# Nanobody variants against mouse glutathione S-transferase A2

The target is the C-terminal domain of mouse glutathione S-transferase A2, a detoxification enzyme. The site spans several helices and neighbouring loops, mixing hydrophobic side chains with acidic and basic ones.

Target sequence: DMKERALIDMYTEGILDLTEMIGQLVLCPPDQREAKTALAKDRTKNRYLPAFEKVLKSHGQDYLVGNRLTRVDVHLLELLLYVEELDASLLTPFPLLKAFKSRISSLPNVKKFLHPGSQRKPPL

Starting nanobody sequence: QLQLVESGGGLVQAGGSMRLSCAASGSLRIYIVGWHRQAPGKQRELVAAIGGFRTNYDDSVKGRFTISRDNTKNTVYLQMNSLKVEDTAVYYCAREDFDDGPKTYWGQGTQVTVSS

Predicted starting complex, target first:
């Protein structure tokens, strides 16, 4: 479905934007890290997580697109795990995303690849 | 049709190093890609996986093997160091596609033989 593919691509683009922002924190010079961490947390809390929470709320389904598991759900799970590592309190206002994280991470075909405790991109 | 082609296998002495490559006919950037291996008479087992940015390793290879991705070449690598005889197997690259449910695309495999 071309419409569903377009939504998957759009959501993936947003997920990767935030993922890159968070991932760059470990490469950031120490004198810039506090400010960039605060910015990343602000964007997470006020822009990205509300947008994805709204998507889940808008259709009431267990997945982002098409009421079925697609690659974008797996990428959102990766992002949510990364957000949790950064600051678990960021997820507190987003009950649908918290339920989503638990639900997708428990799927057998996802669990063997992406579980809590898997390594993110190499740190310094 | 997605094609995965493994290369880089061969004979190596125990303690040596080898790098496997998995070249794809399409993008691997936004997928989970795994390396699996199958020793004679054994079940195929996941050795390492790379998602969008997270990696995971079987305990038997952790600290010795490193999975990485080069998006400009649509290629995933498995760097294998401190090789042991028990690492001898056919190594398979796989892309996990979750569109319309889980589906795995497999390569044909490359033989790795570690001699003592």
């Amino acid at each position: 479905d071309m419409k569903e593919r377009a939504l998957i691509d759009m959501y993936t683009e947003g997920i990767l934007d935030l993922t890159e922002m968070i991932g760059q924190l470990v490469l950031c010079p120490p004198d810039q890290r506090e400010a960039k961490t605060a910015l990343a947390k602000d964007r997470t809390k006020n822009r990205y997580l509300p947008a994805f929470e709204k998507v889940l709320k808008s259709h009431g389904q267990d997945y982002l697109v098409g009421n079925r598991l697609t690659r974008v759900d797996v990428h959102l799970l990766e992002l949510l795990l990364y957000v949790e590592e950064l600051d678990a309190s960021l997820l507190t206002p987003f009950p649908l995303l918290k339920a989503f994280k638990s639900r997708i991470s428990s799927l057998p075909n996802v669990k063997k690849f992406l579980h809590p405790g898997s390594q993110r991109k190499p740190p310094l | 049709q997605l094609q995965l082609v493994e290369s880089g296998g061969g004979l190596v002495q125990a303690g040596g190093s080898m790098r496997l490559s998995c070249a794809a006919s399409g993008s691997l950037r936004i997928y989970i890609v795994g390396w699996h291996r199958q020793a004679p008479g054994k079940q195929r087992e996941l050795v390492a996986a790379i998602g969008g940015f997270r990696t995971n390793y079987d305990d038997s290879v952790k600290g010795r093997f490193t999975i990485s991705r080069d998006n400009t070449k649509n290629t995933v690598y498995l760097q294998m160091n401190s090789l042991k005889v028990e690492d001898t197997a056919v190594y398979y690259c796989a892309r996990e596609d979750f569109d319309d449910g889980p589906k795995t695309y497999w390569g044909q495999g490359t033989q790795v033989t570690v001699s003592s």

Residues are numbered sequentially along each chain, without an antibody numbering scheme. All structures and binding effects described here are computed rather than measured. Each mutant is made from the running best, initially the starting nanobody, and compared with it.

## G51E

What happens when a CDR2 glycine becomes glutamate?

G51E is predicted to weaken binding and is dropped. The glycine only grazes target E78, and the mutant cannot be placed reliably. A larger, acidic side chain may crowd or repel that target glutamate.

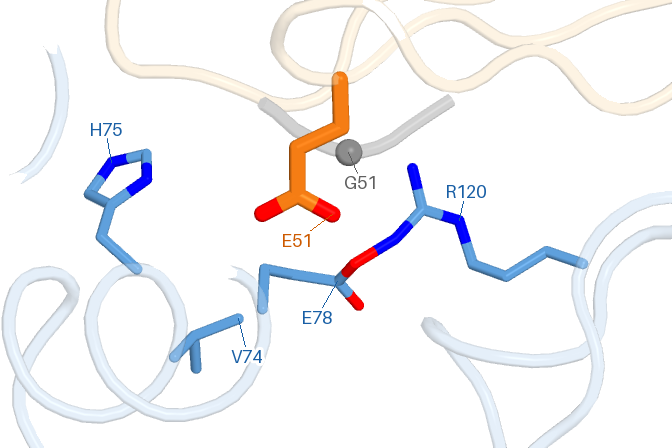
G51E is shown near target V74, H75 and E78, with the old side chain gray, the new one orange and target residues blue. In every panel, a dashed line is a polar contact in that particular model; the discussion ignores those that don't recur across predictions.

## F98D

How does aspartate compare with phenylalanine at position 98 in CDR3?

Predicted binding is reduced with F98D, so phenylalanine stays. Its ring rests against target L69, T70, V74 and N109, whereas the mutant has no dependable pose. A short, charged group probably covers this partly hydrophobic patch poorly.

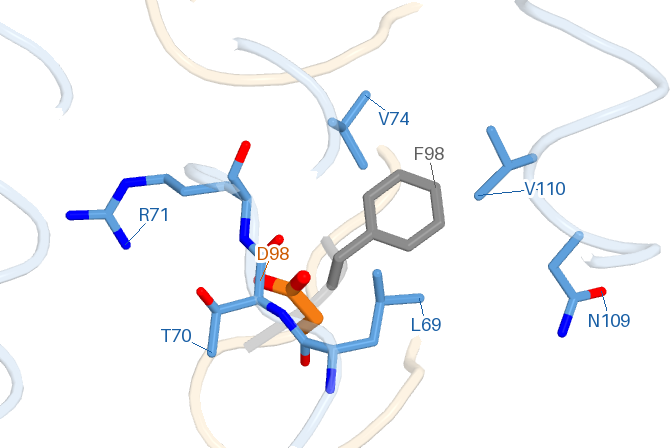
F98D is overlaid on the earlier design's pose beside target L69, T70, V74 and N109.

## R54H/F98S

What comes of pairing a histidine in CDR2 with a serine in CDR3?

R54H/F98S is predicted to impair binding, and neither change is kept. Binder R54 forms a salt bridge with target E85, hydrogen-bonds to S118 and lies against L81, L114 and Q119. The mutant, whose placement is uncertain, gives up both this arginine and the F98 ring, so the effects cannot be separated.

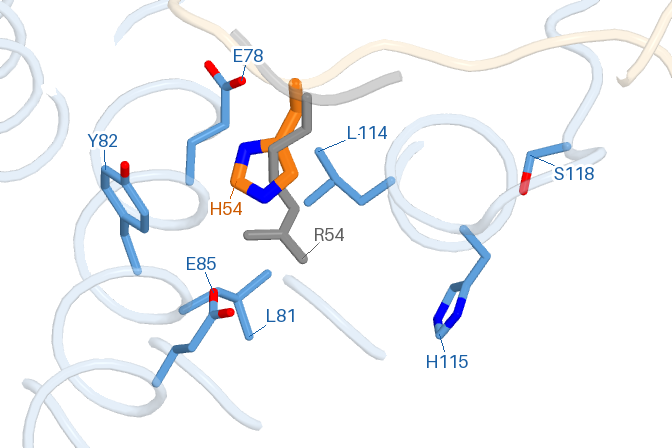
R54H is shown among target L81, E85, L114 and S118.

## D99F

What if an aromatic ring replaces the aspartate at position 99 in CDR3?

The modelled interface deteriorates with D99F, leaving the running best as it is. The aspartate forms a salt bridge with target R71 and a hydrogen bond to its backbone. A phenylalanine side chain can do neither, a possible reason for the result, although its own contacts are unresolved.

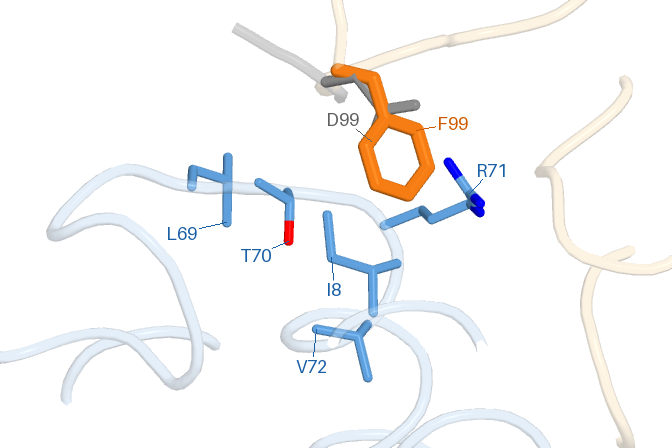
D99F is superimposed on the earlier design's pose near target L69, T70 and R71.

## T55L

How does leucine fare in place of the CDR2 threonine?

T55L is predicted to weaken binding and is set aside. The threonine's backbone hydrogen-bonds to the backbone of target Q119. Leucine could in principle do the same, and with no trustworthy pose for the mutant, the contacts leave the loss unexplained.

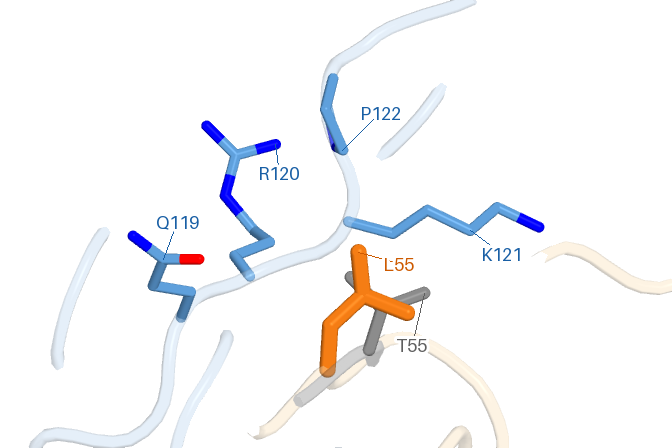
T55L appears beside target Q119, R120 and K121.

## I32T/G51N

What do polar side chains do at position 32 in CDR1 and position 51 in CDR2?

With I32T/G51N, predicted binding is reduced, and the starting nanobody remains the running best. Binder I32 sits against hydrophobic target residues V74, F113 and L114, while binder G51 skims target E78. No clear binding arrangement emerges for the mutant. Poorer hydrophobic packing, loss of glycine's backbone freedom, or both could be responsible.

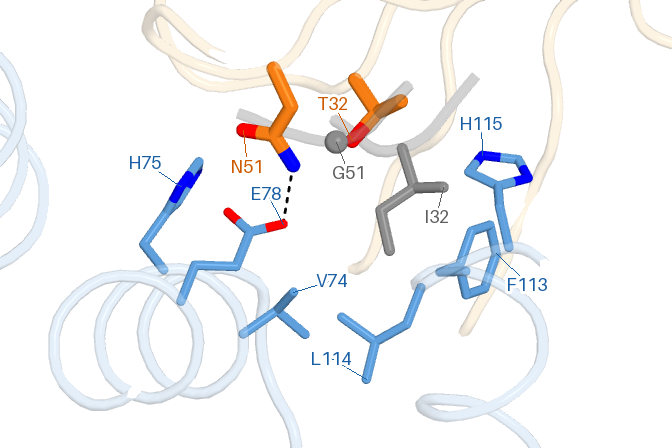
I32T/G51N is shown with target V74, E78, F113 and L114.

## F53I

What follows when the CDR2 phenylalanine becomes isoleucine?

F53I is predicted to strengthen binding and becomes the running best. Like the ring it replaces, isoleucine touches target T19, E78 and Y82. Its backbone keeps the hydrogen bond to target E78 but loses the one to K121.

In CDR1, binder R29 gains salt bridges with target E13 and D17, while binder I30 and I32 part from target R71 and L114, respectively. The smaller side chain may let the loops settle differently, so the benefit need not be local.

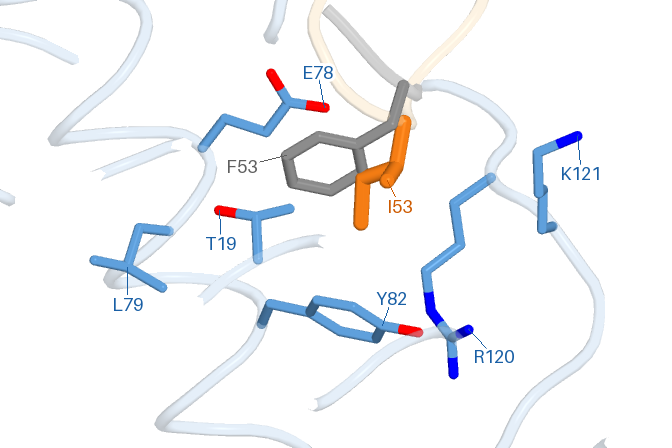
F53I is drawn with target T19, E78, Y82 and K121.

## I30D

How does the design respond to aspartate at position 30 in CDR1?

Predicted binding is reduced by I30D, which is discarded. In the running best, the isoleucine lies along target D9, T12, E13 and L16, and its backbone hydrogen-bonds to H75. The mutant's position is unsettled, but an acid would plausibly lose hydrophobic contact and repel target D9 and E13.

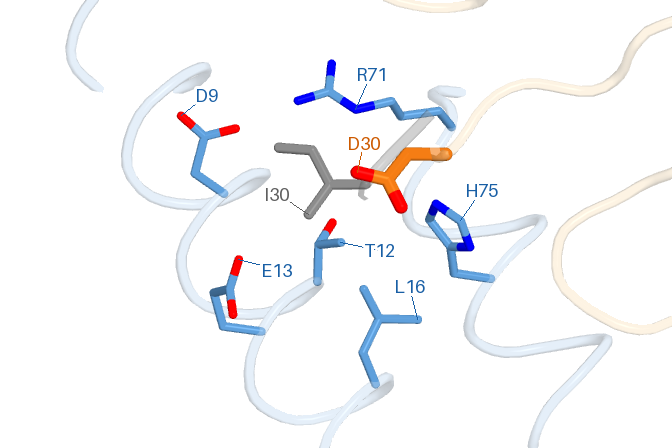
I30D is shown near target D9, T12, E13 and L16.

## F98Y

What difference does a hydroxyl on the CDR3 phenylalanine make?

F98Y is predicted to weaken binding greatly, so F98 is retained. Its ring now meets target L69, T70, R71, V74 and F113. The hydroxyl may lack room or a hydrogen-bond partner there, though no reliable pose confirms this. Together with F98D, the result suggests a preference for a nonpolar side chain.

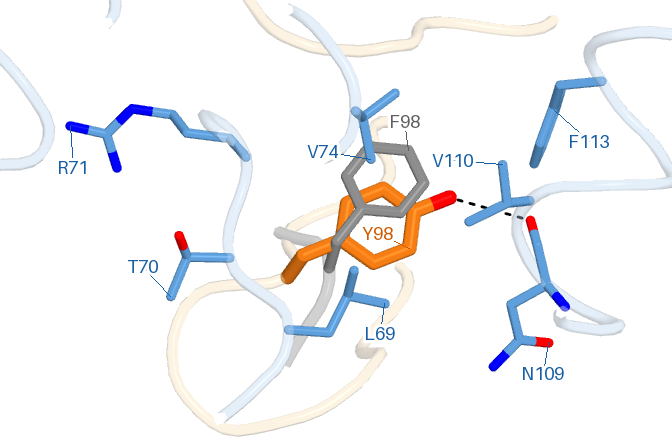
F98Y appears among target L69, T70, R71, V74 and F113.

## N56K

What happens when the CDR2 asparagine becomes lysine?

The modelled interface deteriorates sharply with N56K, and asparagine stays. It hydrogen-bonds to the backbone of target K112 and leans on F113. Lysine's contacts cannot be assigned with confidence, but it may be too long for that bond and would bring positive charge toward target K112.

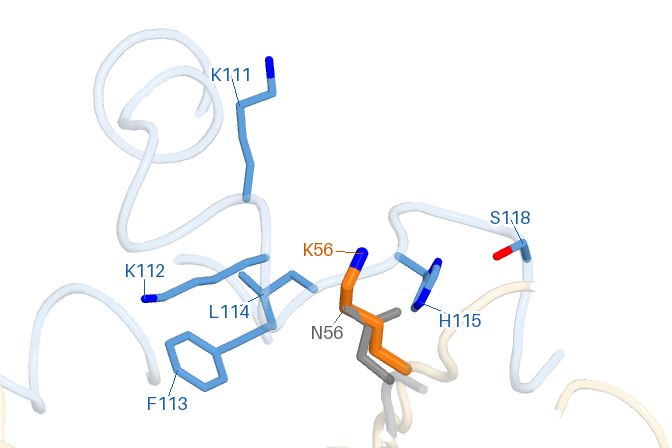
N56K is drawn beside target K112, F113 and H115.

## G52L/P102G

What is the effect of replacing a glycine in CDR2 while introducing one in CDR3?

G52L/P102G is predicted to improve binding, and both changes are carried forward. Binder L52 preserves the backbone hydrogen bond to target E78 and adds packing against L16 and H75. Neither proline nor glycine at binder position 102 has a lasting target contact in this comparison.

Elsewhere, binder I30 regains target R71 and binder I53 reaches target L79, while binder R29 lets go of target E13, L16 and D17. Leucine's added packing is a plausible source of the gain, but neither change is tested alone.

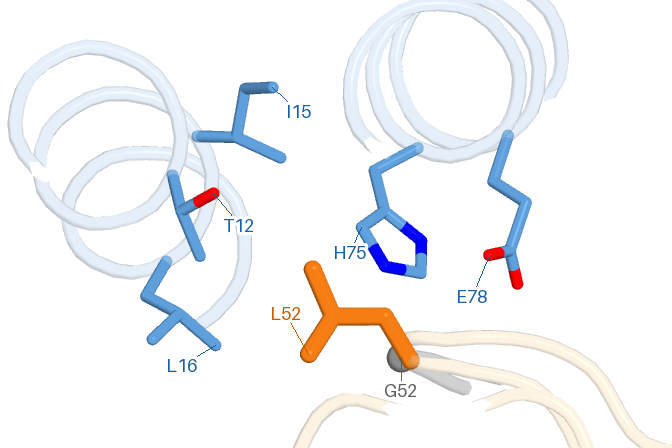
G52L is shown with target L16, H75 and E78.

## D99N

How does an amide compare with the acid at position 99 in CDR3?

Predicted binding is greatly reduced by D99N, so aspartate remains. By now it only brushes target L69. Asparagine makes similarly faint contact with target R68, L69 and T70, and binder F98 gains contact with target F113.

These contacts do not explain so large a loss. Since D99F also removes the charge, longer-range attraction to target R68 and R71 may matter.

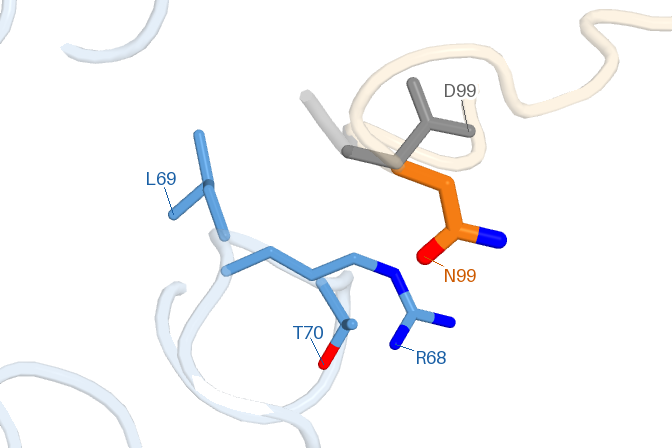
D99N appears next to target R68, L69 and T70.

## R54Y

What if tyrosine takes the place of the CDR2 arginine?

The modelled interface improves with R54Y, giving a new running best. Arginine lies against target E78 and L81 and forms a salt bridge with E85. Tyrosine keeps that packing and the backbone bond to E78, and extends across target E85, L114, S118, Q119 and R120. It also hydrogen-bonds to E85 and the backbones of L81 and Y82.

Binder I32, I53 and N56 lose contacts with target V74, L79 and the F113 backbone, respectively. The gain could reflect tyrosine's new contacts or the removal of positive charge near target R120 and K121.

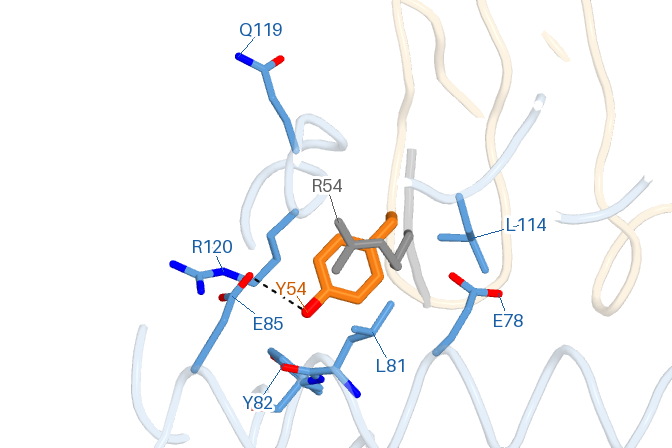
R54Y is shown among target E78, L81, Y82, E85 and R120.

## I32Y

How does tyrosine fare at position 32 in CDR1?

I32Y is predicted to strengthen binding and joins the running best. Isoleucine at this stage touches only target F113. Tyrosine also reaches V74, H75 and E78, hydrogen-bonding to E78 and the backbones of V74 and H75. A ring tipped with a hydroxyl seems to suit this meeting of hydrophobic and polar surfaces.

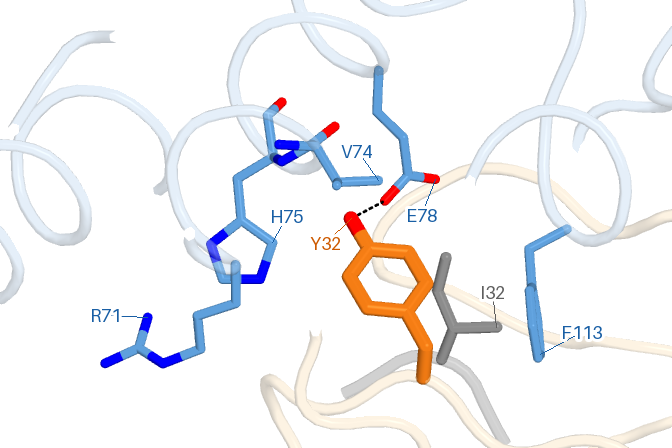
I32Y is drawn with target V74, H75, E78 and F113.

## Y54S

What happens when the CDR2 tyrosine becomes serine?

Predicted binding is essentially unchanged with Y54S, and the running best keeps tyrosine. Serine gives up most of the ring's contacts but stays against target E78, retains the backbone bond to it, and adds hydrogen bonds to E78 and R120. Binder L52 also gains contact with target E78.

The ring therefore appears dispensable. Serine's bonds may compensate, or the benefit of R54Y may come largely from removing arginine.

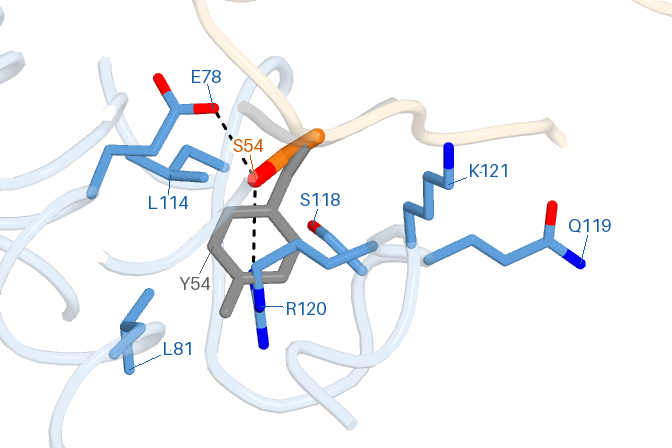
Y54S appears beside target E78, L81 and R120.

## I53Y

How does tyrosine compare with isoleucine at position 53 in CDR2?

I53Y is predicted to impair binding and is not kept. Both residues touch target T19 and R120 and bond through their backbone to E78. Tyrosine, however, loses packing against target E78 and Y82, along with the backbone bond to K121 that isoleucine has by now recovered.

Binder Y32 also loses its bond to target H75 and its packing against E78. Taken with F53I, this suggests that a compact, branched side chain fits better than an aromatic ring.

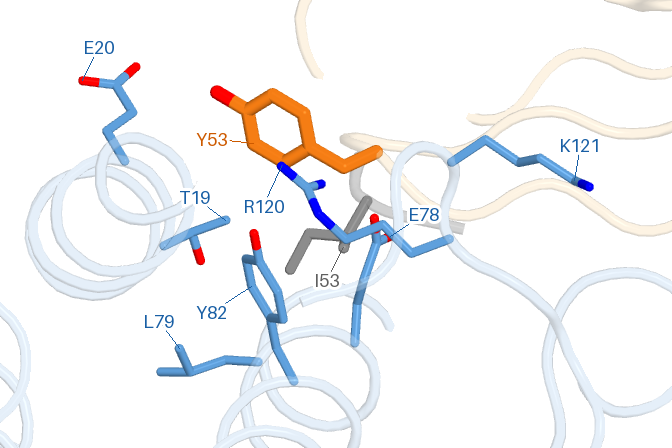
I53Y is shown near target T19, E78, Y82 and K121.

## I32Y/G52L/F53I/R54Y/P102G

The best design overall combines these changes. Its predicted binding is greatly improved over the starting nanobody, and its interface is modelled with confidence.

Final nanobody sequence: QLQLVESGGGLVQAGGSMRLSCAASGSLRIYYVGWHRQAPGKQRELVAAIGLIYTNYDDSVKGRFTISRDNTKNTVYLQMNSLKVEDTAVYYCAREDFDDGGKTYWGQGTQVTVSS

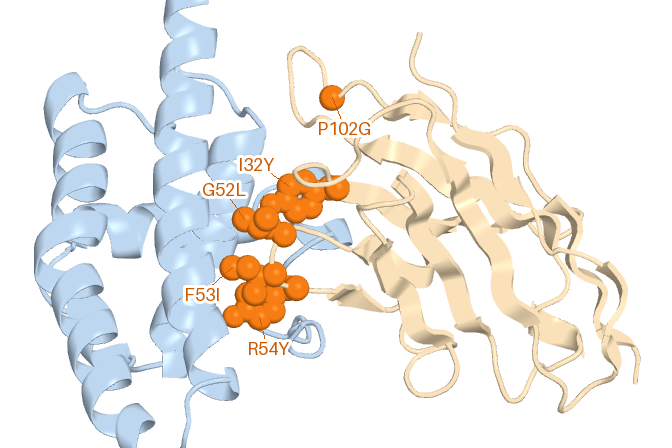
The final complex shows the target in pale blue and the binder in pale orange, with side chains that differ from the start as orange spheres.

## What does this target want from a binder?

The predictions favor a CDR2 whose backbone hydrogen-bonds to target E78, Q119 and K121. Aliphatic side chains support it: binder I53 against target T19 and Y82, and binder L52, tested only alongside P102G, against target L16 and H75. Binder position 54 does about equally well with tyrosine or serine, both uncharged and able to hydrogen-bond.

They also favor tyrosine at binder position 32, spanning target V74, H75, E78 and F113, and nonpolar phenylalanine at 98, against target L69, V74 and F113. Binder position 56 is best left as a short amide facing the target K112 backbone, and 99 as an acid, despite its sparse contacts.

The largest predicted losses come from F98Y, N56K and D99N, so even close chemical substitutes call for care. The predictions also argue against acids at binder positions 30, 51 and 98, leucine at 55, and aromatic rings at 53 and 99.